# Side-chain swaps in a minibinder against APJL_0985

The target is the RCK C-terminal domain of the putative transport protein APJL_0985 from Actinobacillus pleuropneumoniae serotype 3.

Target sequence: ADVSVSTRGTIFRSERAVVTNENVFGKKIRHLMLKGKYEVVISRLNRAGVELIPNGEMALQFGDVLNLVGRQEDIETVRAIIGD

Starting binder sequence: SERDKIARRTIKKLEKQLAKAQKRLRKLEKIGDPKNDEEIDYLYQLIYLLQDSILLHKIWLADPNDDPEEDVKEVLNYYKRKIDEILERIKKLN

A model of the two together, with the target as the first chain:
């Protein structure tokens, strides 16, 4: 495991995650991260092979592939919300 | 660095816009008048984009060694365009 840096040198990651949690199907993205509580940006959304930059009004669907940008611990929290 | 200075100025501007939008939203929601529903909808959209833009600028500022500049620039440009569009629509409502 590599060193993580806690401040200015903090390593931010870009990871893909798939929406599989039925509890978020049909929920708008802004409802998942209403307060900006996590330092994660959904920079891209791929739906049925079409890739776009999502906005807060898009509703998540089963199988959506999200590109998550942020700190590893925050990305893992978002994974738990949207999937397993 | 020059990139750092630009990013910091941009973040401050966006934070002011965010605080203003959040204050306006709280006011309109407290009033509870359905006549304000369209503006409230725009404010929710605006707040989301402002929060994402601020965060992405902070990410860019914090980690120059992991250089996702092209993807980051595309997303930030998209956010800026959408923010400007929504601000204009809100302005026209008022």
């Amino acid at each position: 495991a590599d060193v993580s840096v806690s401040t200015r040198g903090t390593i931010f990651r870009s990871e893909r995650a798939v929406v599989t949690n039925e509890n978020v199907f049909g929920k708008k993205i802004r409802h998942l991260m209403l307060k900006g509580k996590y330092e994660v940006v959904i920079s891209r959304l791929n739906r049925a092979g079409v890739e776009l930059i999502p906005n807060g009004e898009m509703a998540l669907q089963f199988g959506d592939v999200l590109n998550l940008v942020g700190r590893q611990e925050d990305i893992e929290t978002v994974r738990a919300i949207i999937g397993d | 660095s020059e990139r750092d200075k630009i990013a910091r100025r941009t973040i401050k501007k966006l934070e002011k816009q965010l605080a203003k939008a959040q204050k306006r939203l709280r006011k309109l929601e407290k009033i509870g008048d359905p006549k304000n529903d369209e503006e409230i909808d725009y404010l929710y959209q605006l707040i989301y984009l402002l929060q994402d833009s601020i965060l992405l600028h902070k990410i860019w500022l914090a980690d120059p060694n992991d250089d996702p500049e092209e993807d980051v620039k595309e997303v930030l440009n998209y956010y800026k365009r959408k923010i400007d569009e929504i601000l204009e629509r809100i302005k026209k409502l008022n």

All structures and binding effects described here are predicted by computation, not measured.

## 1. D67L

Q: Binder loop residue D67 has no lasting contact with the target. What does leucine do in its place?

A: The candidate ranks better than the start and becomes the parent, the design on which further swaps are made. L67 only grazes target S14 and V69, so contacts explain little. Removing a charge near the nonpolar V69 may help.

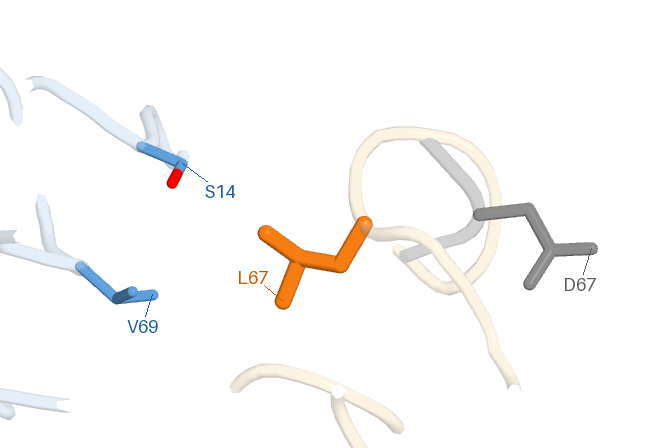
D67L near target S14 and V69, with the old binder laid onto the new pose; the old side chain is gray, the new one orange and the target's residues blue. Only one of the repeated predictions is pictured each time, with dashes for its possible hydrogen bonds; the text follows the consensus of the predictions, so the two can differ.

## 2. D71W

Q: D71, in binder helix 3, forms a salt bridge with target R44. How does tryptophan compare?

A: Predicted binding is reduced, and the parent stays. W71 lies against target S43, R44 and V69, and a few contacts change elsewhere. The large ring covers more surface, but that probably fails to repay the lost pairing of opposite charges.

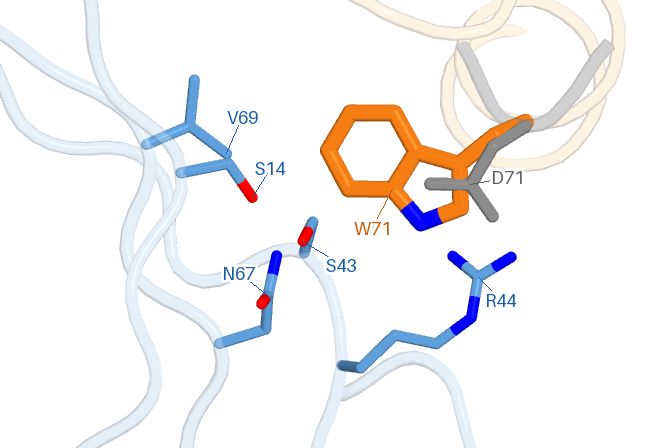
D71W with target S14, S43, R44, N67 and V69.

## 3. I59N

Q: I59, in binder helix 2, rests against target F12 and V69. What follows from a swap to asparagine?

A: The candidate ranks far worse, so I59 is kept. No reliable bound arrangement is predicted, leaving no new contacts to read. Asparagine is close to isoleucine in size, but its amide needs hydrogen-bond partners that these nonpolar side chains cannot offer. The swap likely removes a hydrophobic anchor.

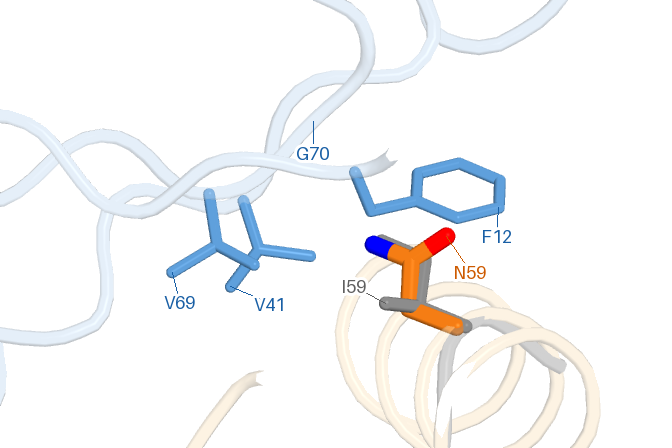
I59N laid onto the parent's pose, with target F12, V41, V69 and G70.

## 4. Y79V

Q: Y79, in binder helix 3, makes only light contact with target V41, I42, I53 and P54. How does valine fare here?

A: It ranks worse and is set aside. V79 has no persistent target contact, and the binder shifts. Binder L55, L56 and E74 gain contacts, while binder Y44 leaves target R30 and binder Y48 leaves target N55. The tyrosine ring may help seat the helices despite touching the target so lightly.

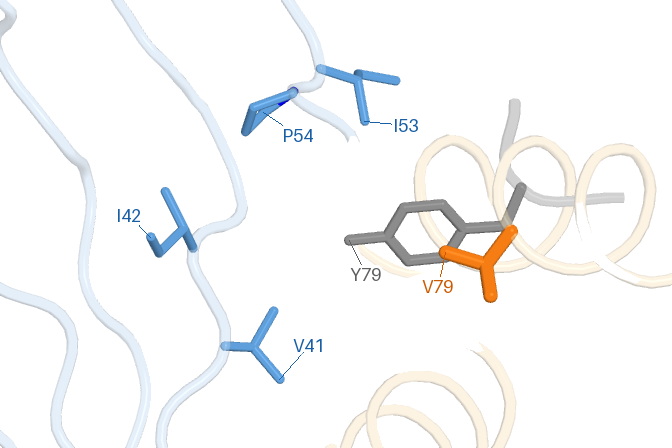
Y79V with target V41, I42, I53 and P54.

## 5. L55G

Q: L55, in binder helix 2, covers target E39, V40 and V41. What happens when glycine replaces it?

A: Predicted binding is reduced, and L55 stays. G55 just brushes target V41, and binder D52 loses its contact there, although binder D63 gains one with target F12. Lost hydrophobic packing is a likely cause, and glycine's flexibility may also weaken the helix.

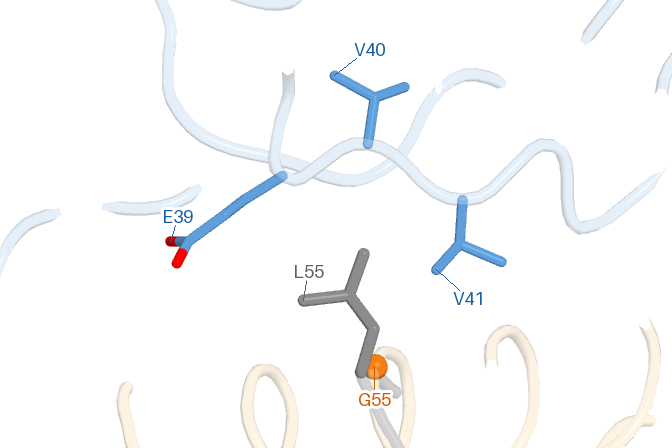
L55G with target E39, V40 and V41.

## 6. Q45A

Q: Q45, in binder helix 2, sits against target E57. What is the effect of alanine?

A: Predicted binding is improved, and this candidate becomes the parent. A45 still meets target E57. Binder D41 is no longer close to that like charge, and binder Y78 gains a hydrogen bond to target N55. The small, helix-favoring side chain may let the binder settle with less repulsion.

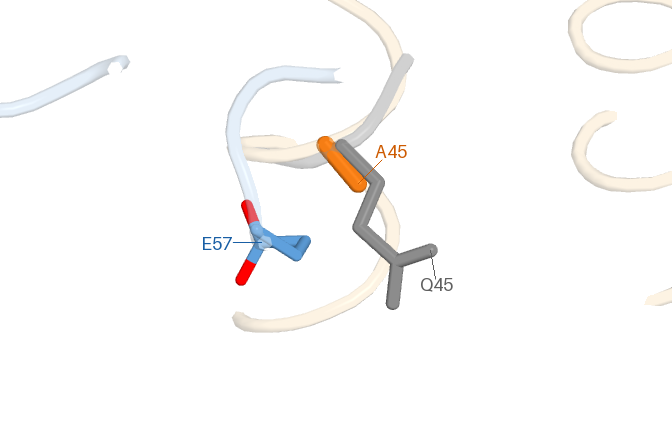
Q45A beside target E57.

## 7. Y48D

Q: Y48, in binder helix 2, lies across target I29, R30, N55 and G56. How does aspartate compare?

A: The candidate ranks about level with the parent, which is retained. D48 touches target R30, forms a salt bridge with K35 and hydrogen-bonds to the backbone of G56, while binder Y44 loses its contact with R30. The new polar interactions plausibly offset the loss of the ring.

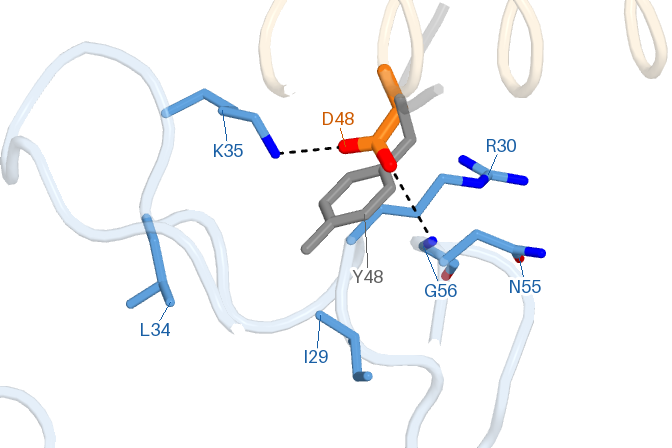
Y48D with target I29, R30, L34, K35, N55 and G56.

## 8. D66V

Q: Binder loop residue D66 only skims target F12. What does valine do there?

A: It ranks better and is carried into the parent. V66 nestles against target F12, R13 and V69. Binder D63 also gains contact with F12, and binder Y48 trades target N55 for M33 and K35. A nonpolar side chain probably suits the F12 and V69 patch better than a carboxylate, which is costly to take out of water.

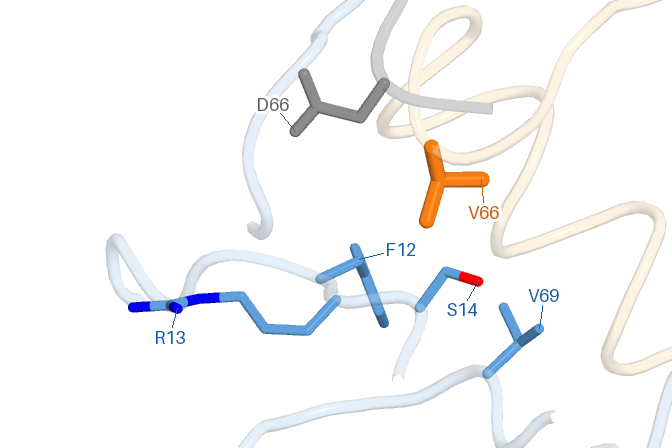
D66V with target F12, R13, S14 and V69.

## 9. Y79R

Q: Binder Y79 still lightly touches target V41, I42, I53 and P54 from helix 3. What does a swap to arginine bring?

A: Predicted binding is reduced, so tyrosine remains. R79 hydrogen-bonds to the backbone of target I42 and P54. Some neighbors gain contacts, but target I53 loses its packing with binder V75 and its backbone hydrogen bond with binder Y78. Since valine also ranks worse, the aromatic ring may provide a fit that neither replacement reproduces.

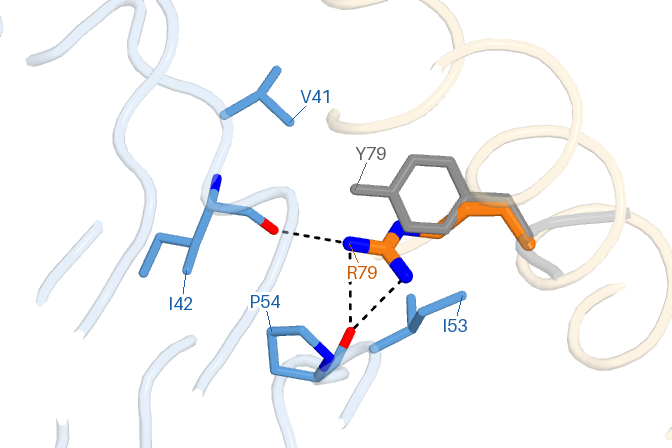
Y79R with target V41, I42, I53 and P54.

## 10. D52Q

Q: In the parent, D52 of binder helix 2 forms a salt bridge with target K35. How does glutamine fare?

A: Predicted binding is essentially unchanged, and D52 is kept. Q52 contacts target V41 and hydrogen-bonds to the backbone of V40 and I42, while binder Y48 and Q51 lose contact with target K35. One set of polar interactions appears to substitute for another.

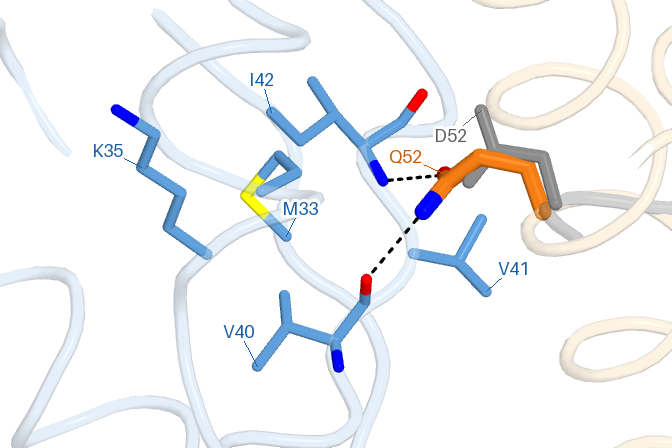
D52Q with target M33, K35, V40, V41 and I42.

## 11. Y48D

Q: With V66 in the parent, binder Y48 touches target I29, R30, M33, K35 and G56. What does aspartate do in this setting?

A: Again the ranking hardly moves, and the parent stands. D48 keeps contact with target R30, pairs with the charge of K35 and hydrogen-bonds to the G56 backbone. Exchanging aromatic packing for polar bonds seems an even trade in both settings.

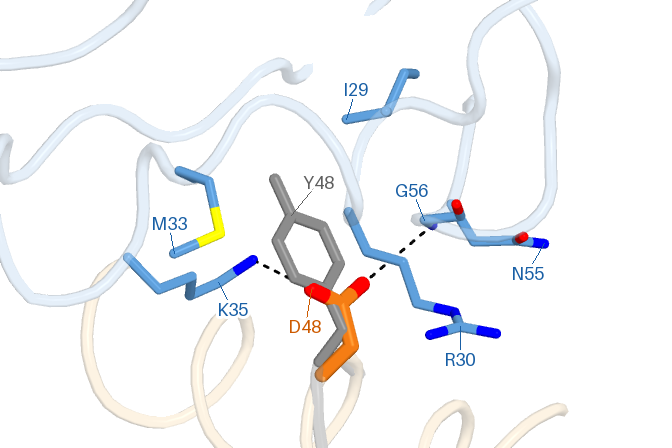
Y48D with target I29, R30, M33, K35, N55 and G56.

## 12. V75L

Q: V75, in binder helix 3, sits against target S43 and I53. What happens with leucine, one carbon larger?

A: The candidate ranks worse and is dropped. L75 touches the same target residues, and binder Y48 and E74 gain contacts, but binder Y78 loses its hydrogen bond to the backbone of target I53. The longer side chain may nudge helix 3 out of a close fit.

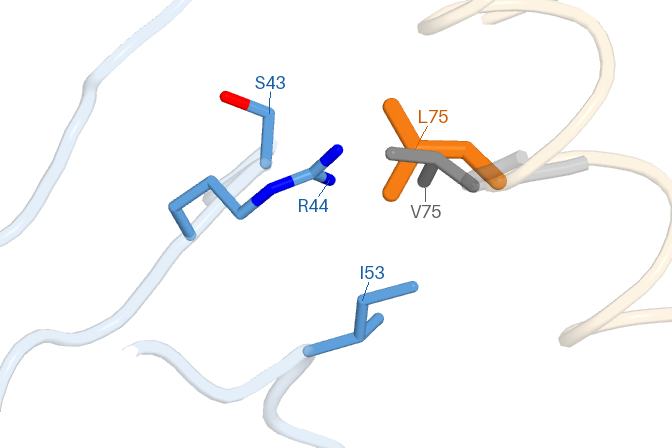
V75L with target S43, R44 and I53.

## 13. D63A

Q: Binder loop residue D63 leans on target F12. What is the effect of trimming it to alanine?

A: Predicted binding is about the same, so the parent is retained. A63 still meets target F12, which suggests that this contact does not need the carboxylate.

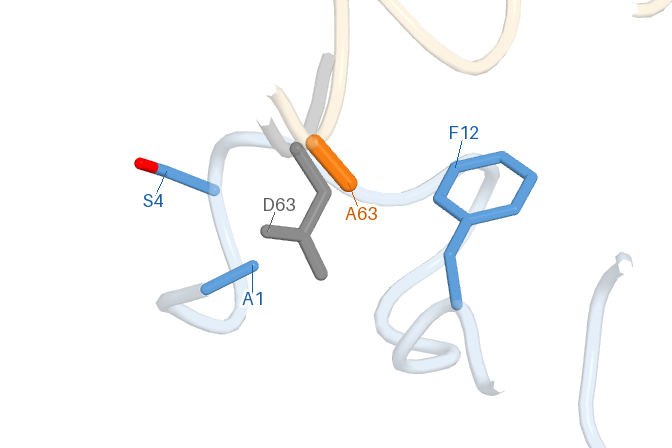
D63A with target A1, S4 and F12.

## 14. Y44F

Q: Y44, in binder helix 2, lies against target R30. How does phenylalanine, which lacks the hydroxyl, compare?

A: The two rank about equally, and Y44 stays. F44 preserves the contact with target R30, so the hydroxyl probably contributes little.

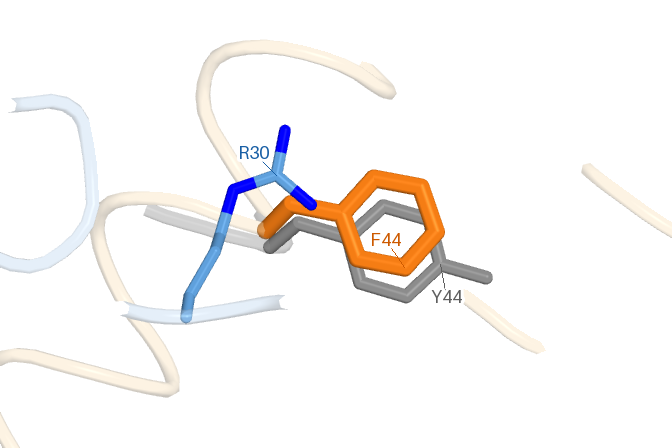
Y44F beside target R30.

## 15. L61V

Q: L61, in binder helix 2, makes glancing contact with target V3. What follows from a swap to valine?

A: The ranking shows no real change, and the swap is not adopted. V61 has no consistent contact with the target. The original touch is likely too marginal to matter.

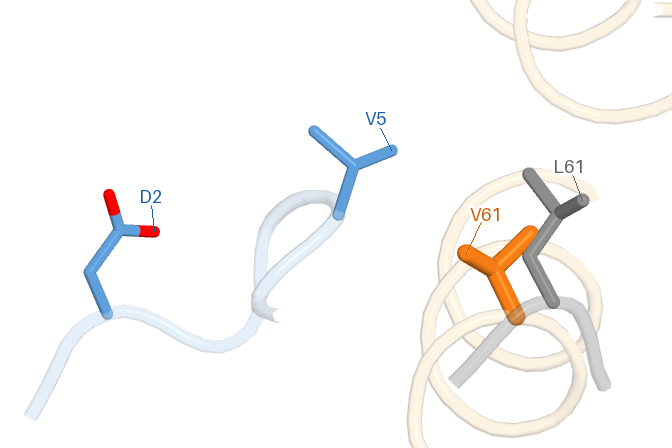
L61V with target D2 and V5.

## 16. K82R

Q: K82, in binder helix 3, just reaches target N55. What does arginine do in its place?

A: Predicted binding is effectively unchanged, and K82 remains. R82 keeps the positive charge and the faint contact, which may explain the tie. Binder Y48 trades target M33 for N55, and binder Y78 loses its hydrogen bond to the backbone of target I53. Losing that bond is therefore unlikely to be the whole explanation for Y79R and V75L.

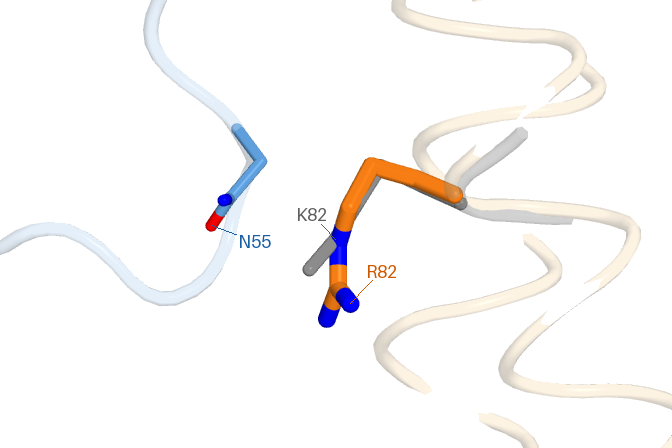
K82R beside target N55.

## 17. D63Q

Q: Binder D63 contacts target F12 from the loop. How does the longer, neutral glutamine fare?

A: It ranks alongside the parent, which is kept. Q63 stays against target F12 and adds a hydrogen bond to its backbone, perhaps merely replacing one made with water. Together with the alanine result, this suggests a position tolerant of changes in length and charge.

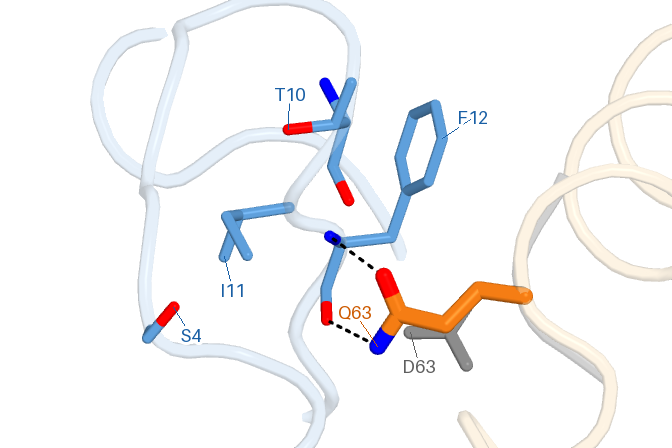
D63Q with target S4, T10, I11 and F12.

## 18. Y48Q

Q: Binder Y48 spans target I29, R30, M33, K35 and G56 from helix 2. What happens when it becomes glutamine?

A: Predicted binding is roughly unchanged, and the parent stands. Q48 retains only the contact with target R30. Glutamine ties without the salt bridge that aspartate makes, so compensation may not be needed to explain Y48D. More likely, the ring's broad contacts add little overall.

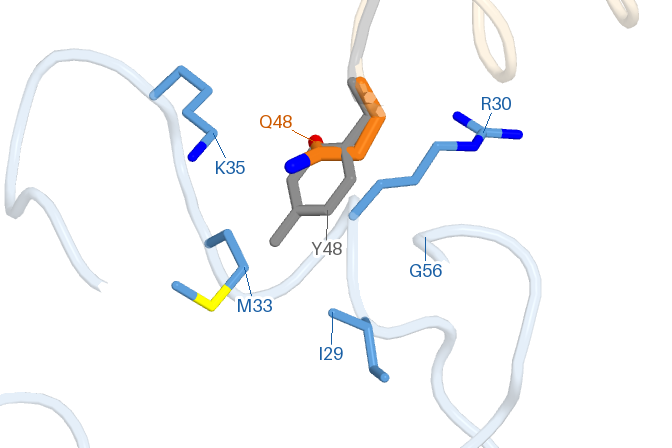
Y48Q with target I29, R30, M33, K35 and G56.

## What this target wants from a binder

The best design carries Q45A/D66V/D67L. It ranks far better than the start, and its interface is predicted with confidence.

Final binder sequence: SERDKIARRTIKKLEKQLAKAQKRLRKLEKIGDPKNDEEIDYLYALIYLLQDSILLHKIWLADPNVLPEEDVKEVLNYYKRKIDEILERIKKLN

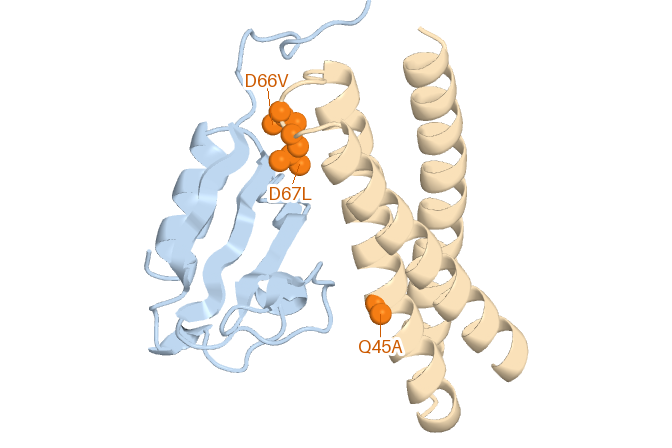
The whole final complex, with the target pale blue, the binder pale orange and the side chains changed by Q45A/D66V/D67L as orange spheres.

Above all, the predictions favor nonpolar side chains over target F12 and V69. Binder I59 appears to anchor this patch, and V66 and L67, both against V69 in the final complex, each rank better than aspartate. Binder L55 extends the hydrophobic face across target E39, V40 and V41.

On binder helix 3, the predictions favor an acidic D71, which joins E74 in pairing with target R44, a compact V75 against target S43 and I53, and an aromatic Y79. On helix 2, a small alanine at position 45 is preferred to glutamine beside target E57. Binder positions 44, 48, 52, 61, 63 and 82 tolerate the swaps tried without gaining from them.

The binder changes to avoid are a polar residue at 59, glycine at 55, a bulky neutral ring at 71, a longer side chain at 75 and loss of the ring at 79. Added hydrogen bonds or wider contact do not by themselves improve predicted binding.